# A helical minibinder against an Xre family regulator

The site on this DNA-binding Xre family transcriptional regulator from Lachnospiraceae poses a mixed chemical problem. Positively charged arginines, a glycine-containing loop with exposed backbone, and a tyrosine lie close together, so a binder has to accommodate charge, hydrogen-bonding groups and an aromatic ring on a single face.

Target sequence: MIDYSPFWKTLEKSKESWNTLTTEHGVSNYVLLRLKKNEDVSMRTINRLCQILDCQIQDIVEYVP

Starting design, a 90-residue minibinder: MSIKELISIIISEQTIIIKKASNSSDKKIRSVALDQLDDLADMSKDLRSSEDPEKLFELLKDVFEGYINYYSKNDPDIGKELKDLFDKYL

Here is the predicted structure of the unmutated complex.
């Protein structure tokens, strides 16, 4: 399965928060709820999260067989 | 009008306004707007299969408030259009 647990750990270590993602970066609560539920998000979203958090894709998502 | 019809109208009208932001001279605003348009398209798909449109409506309101907050800071003309839309329906 695709697991977004790395994203939440990366966010916790960053200067950003759920609130700053929505108010400063325009990431919707719709997207954040999907990440929390391990539901599909677009690669455009993943690209923007990497830019916002200054990280690599493996810091956002992992494959768990 | 039904709640599903109301949700559909609000999604459509938000899409029209946010498409203007996707043509912004600011590269960051264009990128954010394109993501928001993807979200609106996905919510439109969710609406067609929704067993609980009242729950989707609450999420839509929350998302809509987030868009207003973003554009009020980053593109006030777009923010005003979204606020006026919000006040019209919500």
């Amino acid at each position: 399965m695709i697991d977004y647990s790395p994203f939440w750990k990366t966010l916790e270590k960053s200067k950003e928060s759920w609130n700053t993602l929505t108010t400063e970066h325009g990431v919707s609560n719709y997207v954040l709820l999907r990440l929390k539920k391990n539901e599909d998000v677009s690669m455009r979203t993943i690209n923007r999260l990497c830019q916002i958090l200054d990280c690599q894709i493996q810091d956002i998502v992992e494959y768990v067989p | 009008m039904s709640i599903k019809e109301l949700i559909s109208i609000i999604i459509s009208e938000q899409t029209i306004i946010i498409k203007k932001a996707s043509n912004s001279s600011d590269k960051k605003i264009r990128s954010v707007a394109l993501d928001q348009l993807d979200d609106l398209a996905d919510m439109s798909k969710d609406l067609r299969s929704s067993e609980d449109p009242e729950k989707l409506f609450e999420l839509l309101k929350d998302v809509f408030e987030g868009y207003i907050n973003y554009y009020s800071k980053n593109d006030p003309d777009i923010g005003k259009e979204l606020k006026d839309l919000f006040d019209k329906y919500l």

All structures here are computed models, so every effect on binding is a prediction, not a measurement.

The starting design meets the target with helices 2 and 3. On helix 2, binder Asp35 and Asp38 form salt bridges with target Arg44, and Asp35 also pairs with target Arg48. Binder Asp39, Asp42, Met43 and Asp46 gather around target Tyr30, while helix 3 runs from that tyrosine along the target loop at Gly26 to Ser28. Each variant is made from the incumbent, the best design so far, and compared with it.

## The target loop and the surrounding binder helices

With Gly66Thr in helix 3, the design is expected to be a stronger binder. The glycine only grazes target Thr22, whereas the threonine rests against both Thr22 and Gly26 of the target, probably filling space left empty before. Binder Gln36 gains a hydrogen bond to the target Gly26 backbone and binder Asp38 gains one to target Ser42, although the salt bridge from binder Asp35 to target Arg44 is among the contacts lost. This variant becomes the incumbent.

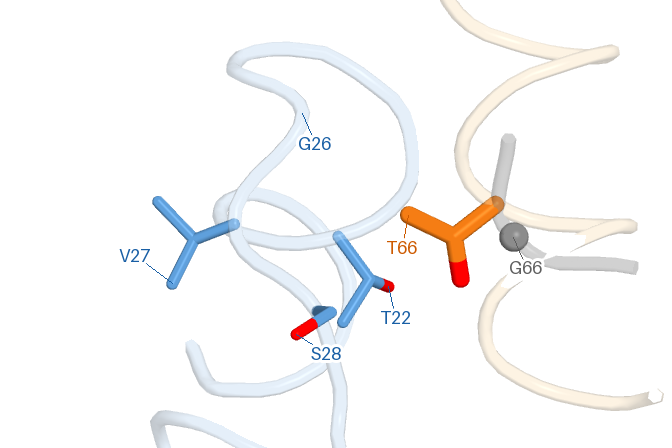
Gly66Thr beside target Thr22, Gly26, Val27 and Ser28, with the old side chain in gray, the new one in orange and target residues in blue. Dashes in these pictures mark polar contacts in a single prediction; the text goes by what most predictions agree on, which may be fewer bonds.

Gln36Pro and Met43Gln, made together in helix 2, give what is expected to be a far weaker binder. In the incumbent, Gln36 bonds to the target Gly26 backbone and Met43 lies against target Tyr30. The variant cannot be placed reliably on the target, so its contacts are unknown. Proline may distort the helix, and glutamine offers the ring less nonpolar surface, but the two effects cannot be separated. Neither change is kept.

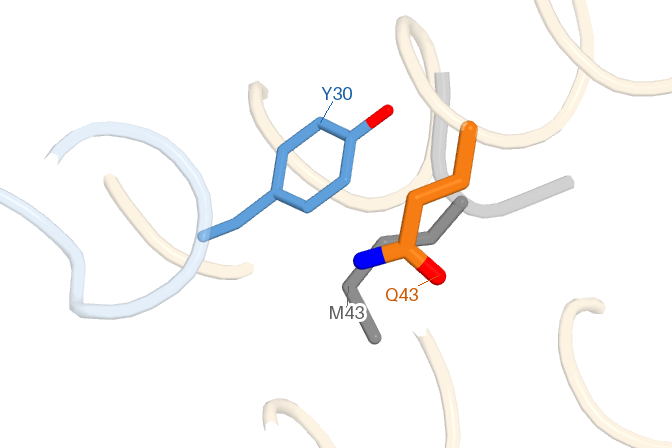
Met43Gln beside target Tyr30.

Lys55Glu in helix 3 leaves predicted binding about the same. Neither side chain keeps a consistent contact with the target, which probably explains why reversing the charge matters so little. The incumbent retains Lys55.

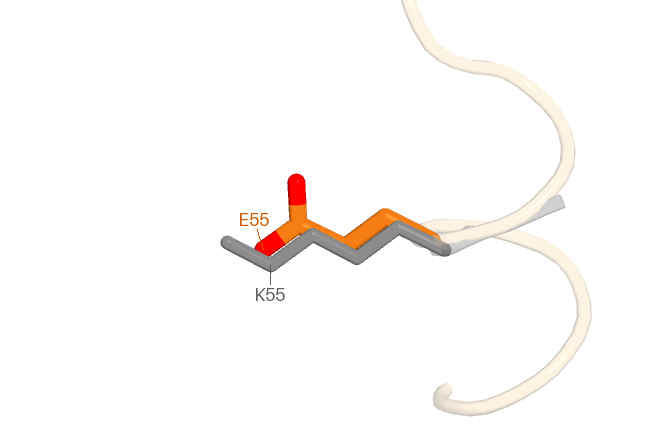
Lys55Glu, with no target residue near enough to be drawn.

The Tyr67Asp variant, also in helix 3, is expected to be a weaker binder. The tyrosine only brushes target Ser28, the aspartate makes no lasting contact, and binder Gln36 loses its bond to the target loop. So light a contact hardly explains the result, and the ring may also support the binder's own helix packing. Tyr67 stays.

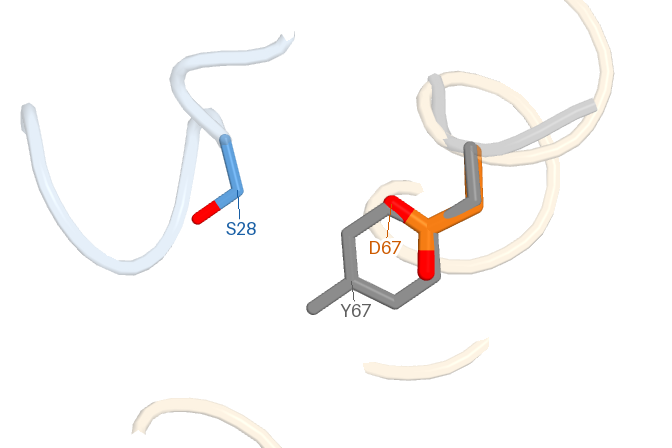
Tyr67Asp near target Ser28.

## Target Tyr30 and binder helix 4

Asp42Gly in helix 2 is expected to make a far stronger binder. The aspartate lies against target Tyr30, while the glycine hydrogen-bonds to that tyrosine through its backbone. Removing the side chain plausibly lets the ring approach the helix without crowding a charged group. Binder Leu34 gains a backbone hydrogen bond to target Arg44, binder Asp35 recovers its salt bridge there, and binder Tyr67 settles against target Ser28. The recently acquired hydrogen bonds of binder Gln36 and Asp38 disappear. Gly42 joins Thr66 in the incumbent.

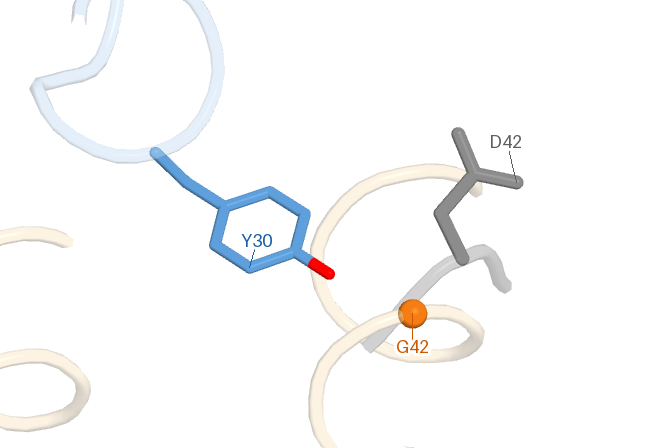
Asp42Gly beside target Tyr30.

With Leu85Tyr in helix 4, the design is expected to bind about as well as before. Neither residue holds a contact with the target. Elsewhere, the hydrogen bonds of binder Gln36 and Asp38 return while the newly gained links to target Arg44 lapse, suggesting that these arrangements are of similar value. The change is not carried forward.

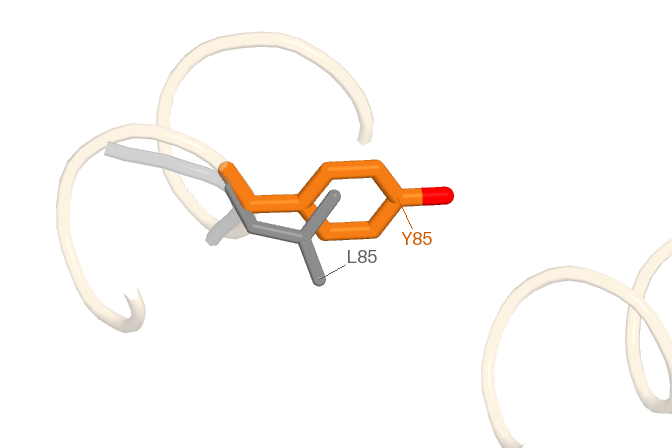
Leu85Tyr, with no target residue close enough to appear.

## Around target Arg44 and Arg48

Combining Asp35Tyr with Asp46Val in helix 2 is expected to give a much weaker binder. Binder Asp35 forms salt bridges with both target arginines and a hydrogen bond with target Thr45. Tyrosine still touches the arginines and bonds to the target backbone from His25 to Val27, but it carries no charge. Binder Val46 cannot replace the aspartate's hydrogen bond to target Tyr30, and the bond from binder Gly42 goes too. Lost charge pairing is a plausible cause, though neither change is tested alone. The incumbent stands.

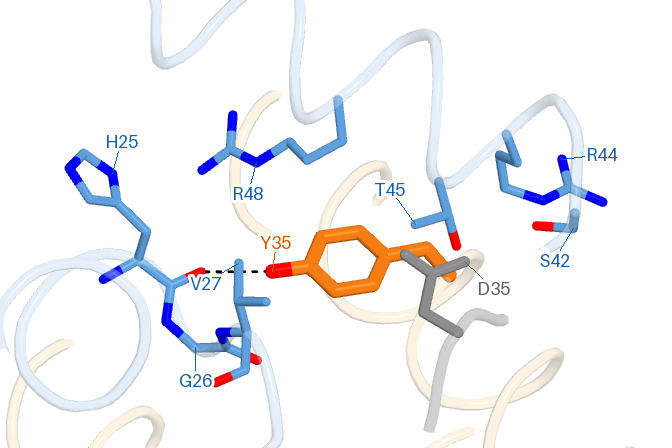
Asp35Tyr among target His25, Gly26, Val27, Arg44, Thr45 and Arg48.

A variant carrying Ser31Asp and Val32Trp in helix 2 is expected to be a weaker binder. Binder Ser31 rests on target Arg48, whereas Asp31 only skims the arginines. The tryptophan reaches much further than valine, covering target His25, Gly26, Val27 and Arg48. Meanwhile, binder Gly42 and Asp46 lose their hydrogen bonds to target Tyr30, and binder Asp62 loses its bond to target Asn29. Bulk at one end of the interface may unseat the other. The pair is dropped.

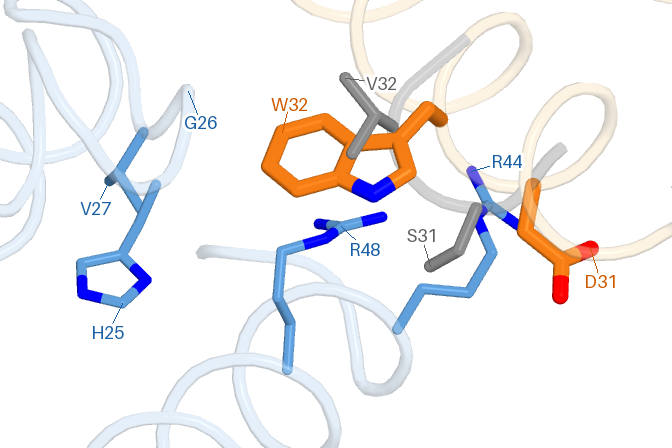
Val32Trp and Ser31Asp with target His25, Gly26, Val27, Arg44 and Arg48.

When Ser31Asp is paired with Asp62Asn in helix 3, the result is expected to be a stronger binder. Binder Asp31 now lies against target Arg44 and Arg48, a reasonable setting for a negative charge. Binder Asn62 preserves the hydrogen bond to target Asn29 and also packs against it. Binder Thr66 gains a bond to the backbone of target Thr22, while binder Lys73 loses one to that of target Thr23. Credit cannot be divided between the changes, and both enter the incumbent.

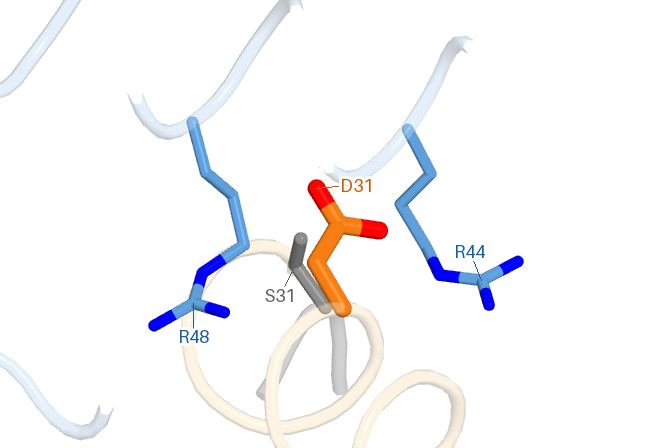
Ser31Asp beside target Arg44 and Arg48.

Val32Ala is expected to weaken binding. The valine leans on target Arg48, which the shorter alanine scarcely reaches. Binder Asp31 also loses its packing against both arginines, and binder Leu34 its backbone bond to target Arg44. New contacts from binder Gln36 and Tyr70 around the target loop apparently do not compensate, and the incumbent is unchanged.

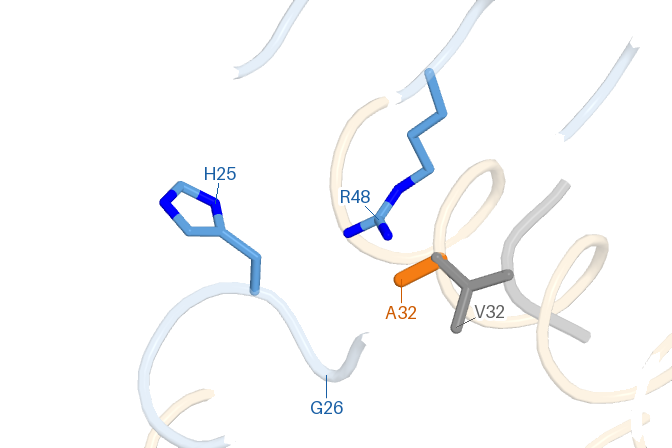
Val32Ala near target His25, Gly26 and Arg48.

## Along the contact face of binder helix 2

The Asp39Thr variant is expected to be a weaker binder. Both side chains touch target Tyr30, but only the aspartate hydrogen-bonds to target Ser28. Binder Asp31, Val32 and Leu34 also lose contacts with the target arginines, although binder Asp35, Asp38 and Tyr67 gain others. In this background the losses seem to dominate, and the variant is set aside.

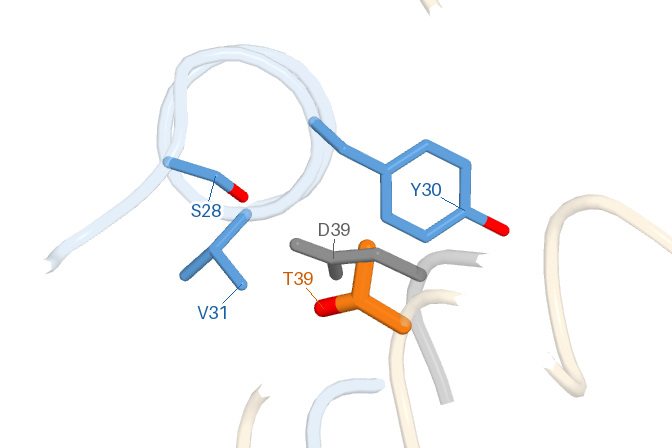
Asp39Thr beside target Ser28, Tyr30 and Val31.

Made together, Val32Ala and Asp39Thr are expected to give a stronger binder, even though each is unfavorable alone. Binder Thr39 still lacks the bond to target Ser28, but Ala32 now sits against target Arg48. Binder Asp31 exchanges its arginine contacts for hydrogen bonds to target Asn47 and Gln51, and binder Asp35 packs against target Thr45. The pair may allow a seating of helix 2 that neither change supports separately, although the contacts do not establish why. Both are carried forward.

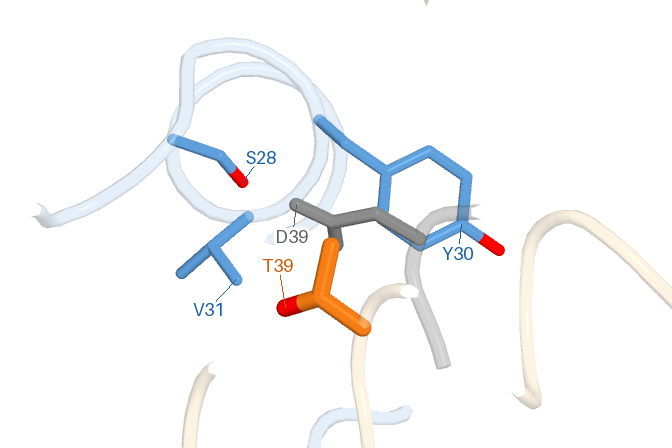
Asp39Thr in the paired variant, with target Ser28, Tyr30 and Val31.

With Asp31Asn and Asp46Leu, the design is expected to be neither a stronger nor a weaker binder. Binder Asn31 touches target Gln51 without the aspartate's hydrogen bonds. Binder Leu46 makes only glancing contact with target Tyr30, which loses its bonds to binder positions 42 and 46. These hydrogen bonds therefore seem dispensable here, unless the two changes offset each other. The incumbent keeps both aspartates.

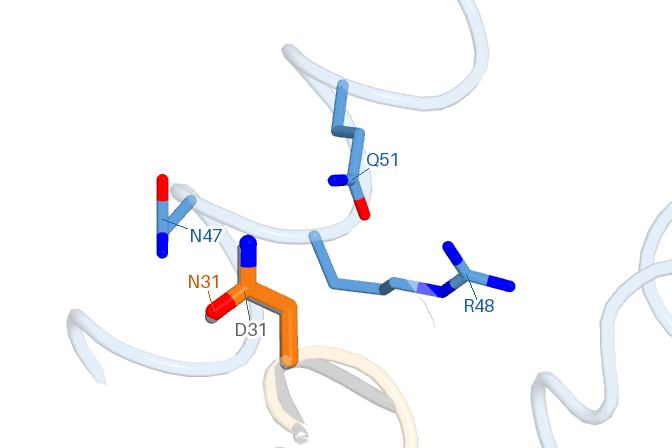
Asp31Asn near target Asn47, Arg48 and Gln51.

Asp35Asn, together with Leu59Lys in helix 3, yields what is expected to be a far weaker binder. In the incumbent, Asp35 bonds to target Thr45 and lies against target Arg48, while Leu59 contacts target Asn29 and Tyr30. No dependable bound arrangement emerges for the variant. Removing a negative charge near arginine could be costly, as could placing a charge at a nonpolar contact. Neither change is adopted.

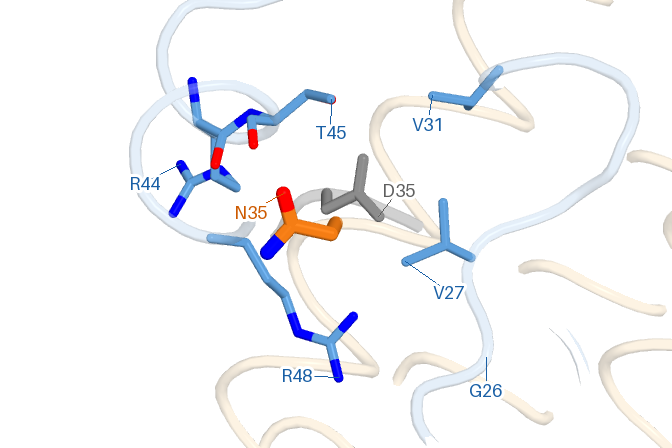
Asp35Asn among target Gly26, Val27, Val31, Arg44, Thr45 and Arg48.

After Asp38Tyr, the design is expected to be a much weaker binder. Binder Asp38 hydrogen-bonds to target Ser42 and forms a salt bridge with target Arg44. The variant's position on the target is too uncertain to assign contacts, but this single change suggests that a large neutral ring cannot replace the compact acid. Asp38 remains.

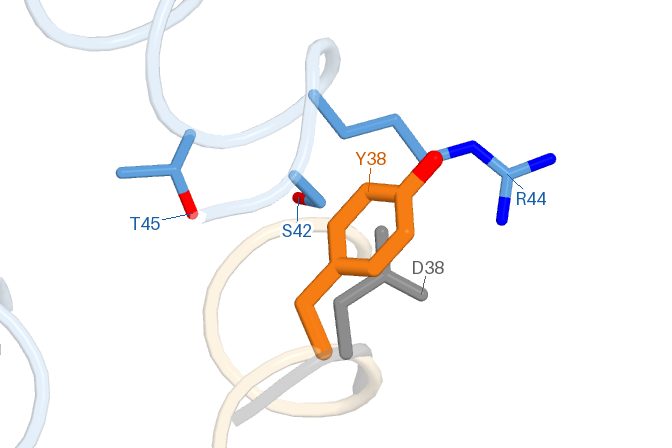
Asp38Tyr overlaid on the incumbent's pose, with target Ser42, Arg44 and Thr45.

Thr39Met is expected to produce a far weaker binder. Methionine keeps the threonine's contact with target Tyr30 and extends to target Val31. Binder Asp35 gains a salt bridge with target Arg48, but binder Ala32 loses its packing there and binder Asp31 loses its hydrogen bonds. The longer side chain may push helix 2 out of position despite the added contacts. Thr39 is retained.

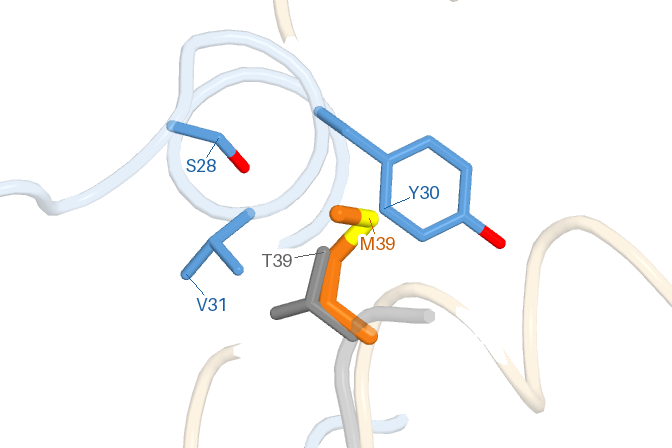
Thr39Met beside target Ser28, Tyr30 and Val31.

## The whole interface

The best design overall carries Ser31Asp, Val32Ala, Asp39Thr, Asp42Gly, Asp62Asn and Gly66Thr. It is expected to be a far stronger binder than the starting design, and its interface is modeled with confidence.

Final sequence: MSIKELISIIISEQTIIIKKASNSSDKKIRDAALDQLDTLAGMSKDLRSSEDPEKLFELLKNVFETYINYYSKNDPDIGKELKDLFDKYL

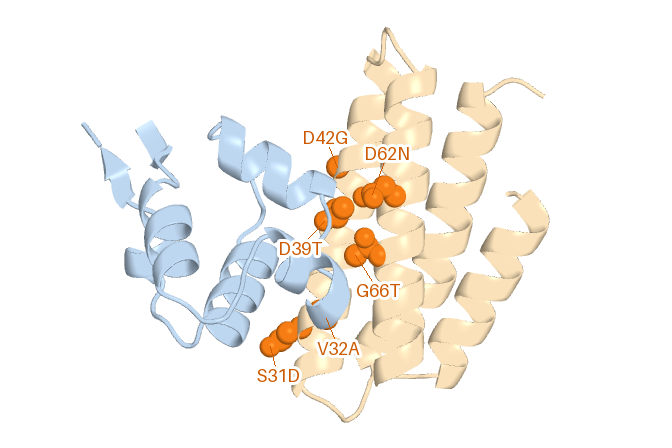
The final complex, with the target in pale blue, the binder in pale orange and side chains that differ from the start as orange spheres.

Opposite the target's arginines, the predictions favor compact acidic side chains. Binder Asp38, which engages target Ser42 and Arg44, has the clearest support. Binder Asp35 also appears important, though it is replaced only in paired changes, while position 31 seems more tolerant.

Around target Tyr30, they favor glycine at binder position 42, the change with the largest predicted gain, probably more for the room it makes than for its hydrogen bond. The best design keeps nonpolar Met43 and Leu59 against this ring and places Asn62 at target Asn29. Along the target loop, binder position 66 does better with threonine than glycine, and position 67 with tyrosine than aspartate. Binder Ala32 and Thr39 are favored only as a pair.

The predictions disfavor tyrosine at binder position 38 and methionine at 39. Paired changes also caution against large rings at 32 or 35, proline at 36, and polar or charged replacements at 43 and 59. The changes at 55 and 85, which lack lasting target contacts, offer nothing. Overall, the modeled site prefers short side chains that let helix 2 fit along its length over larger ones that add contacts at a single spot.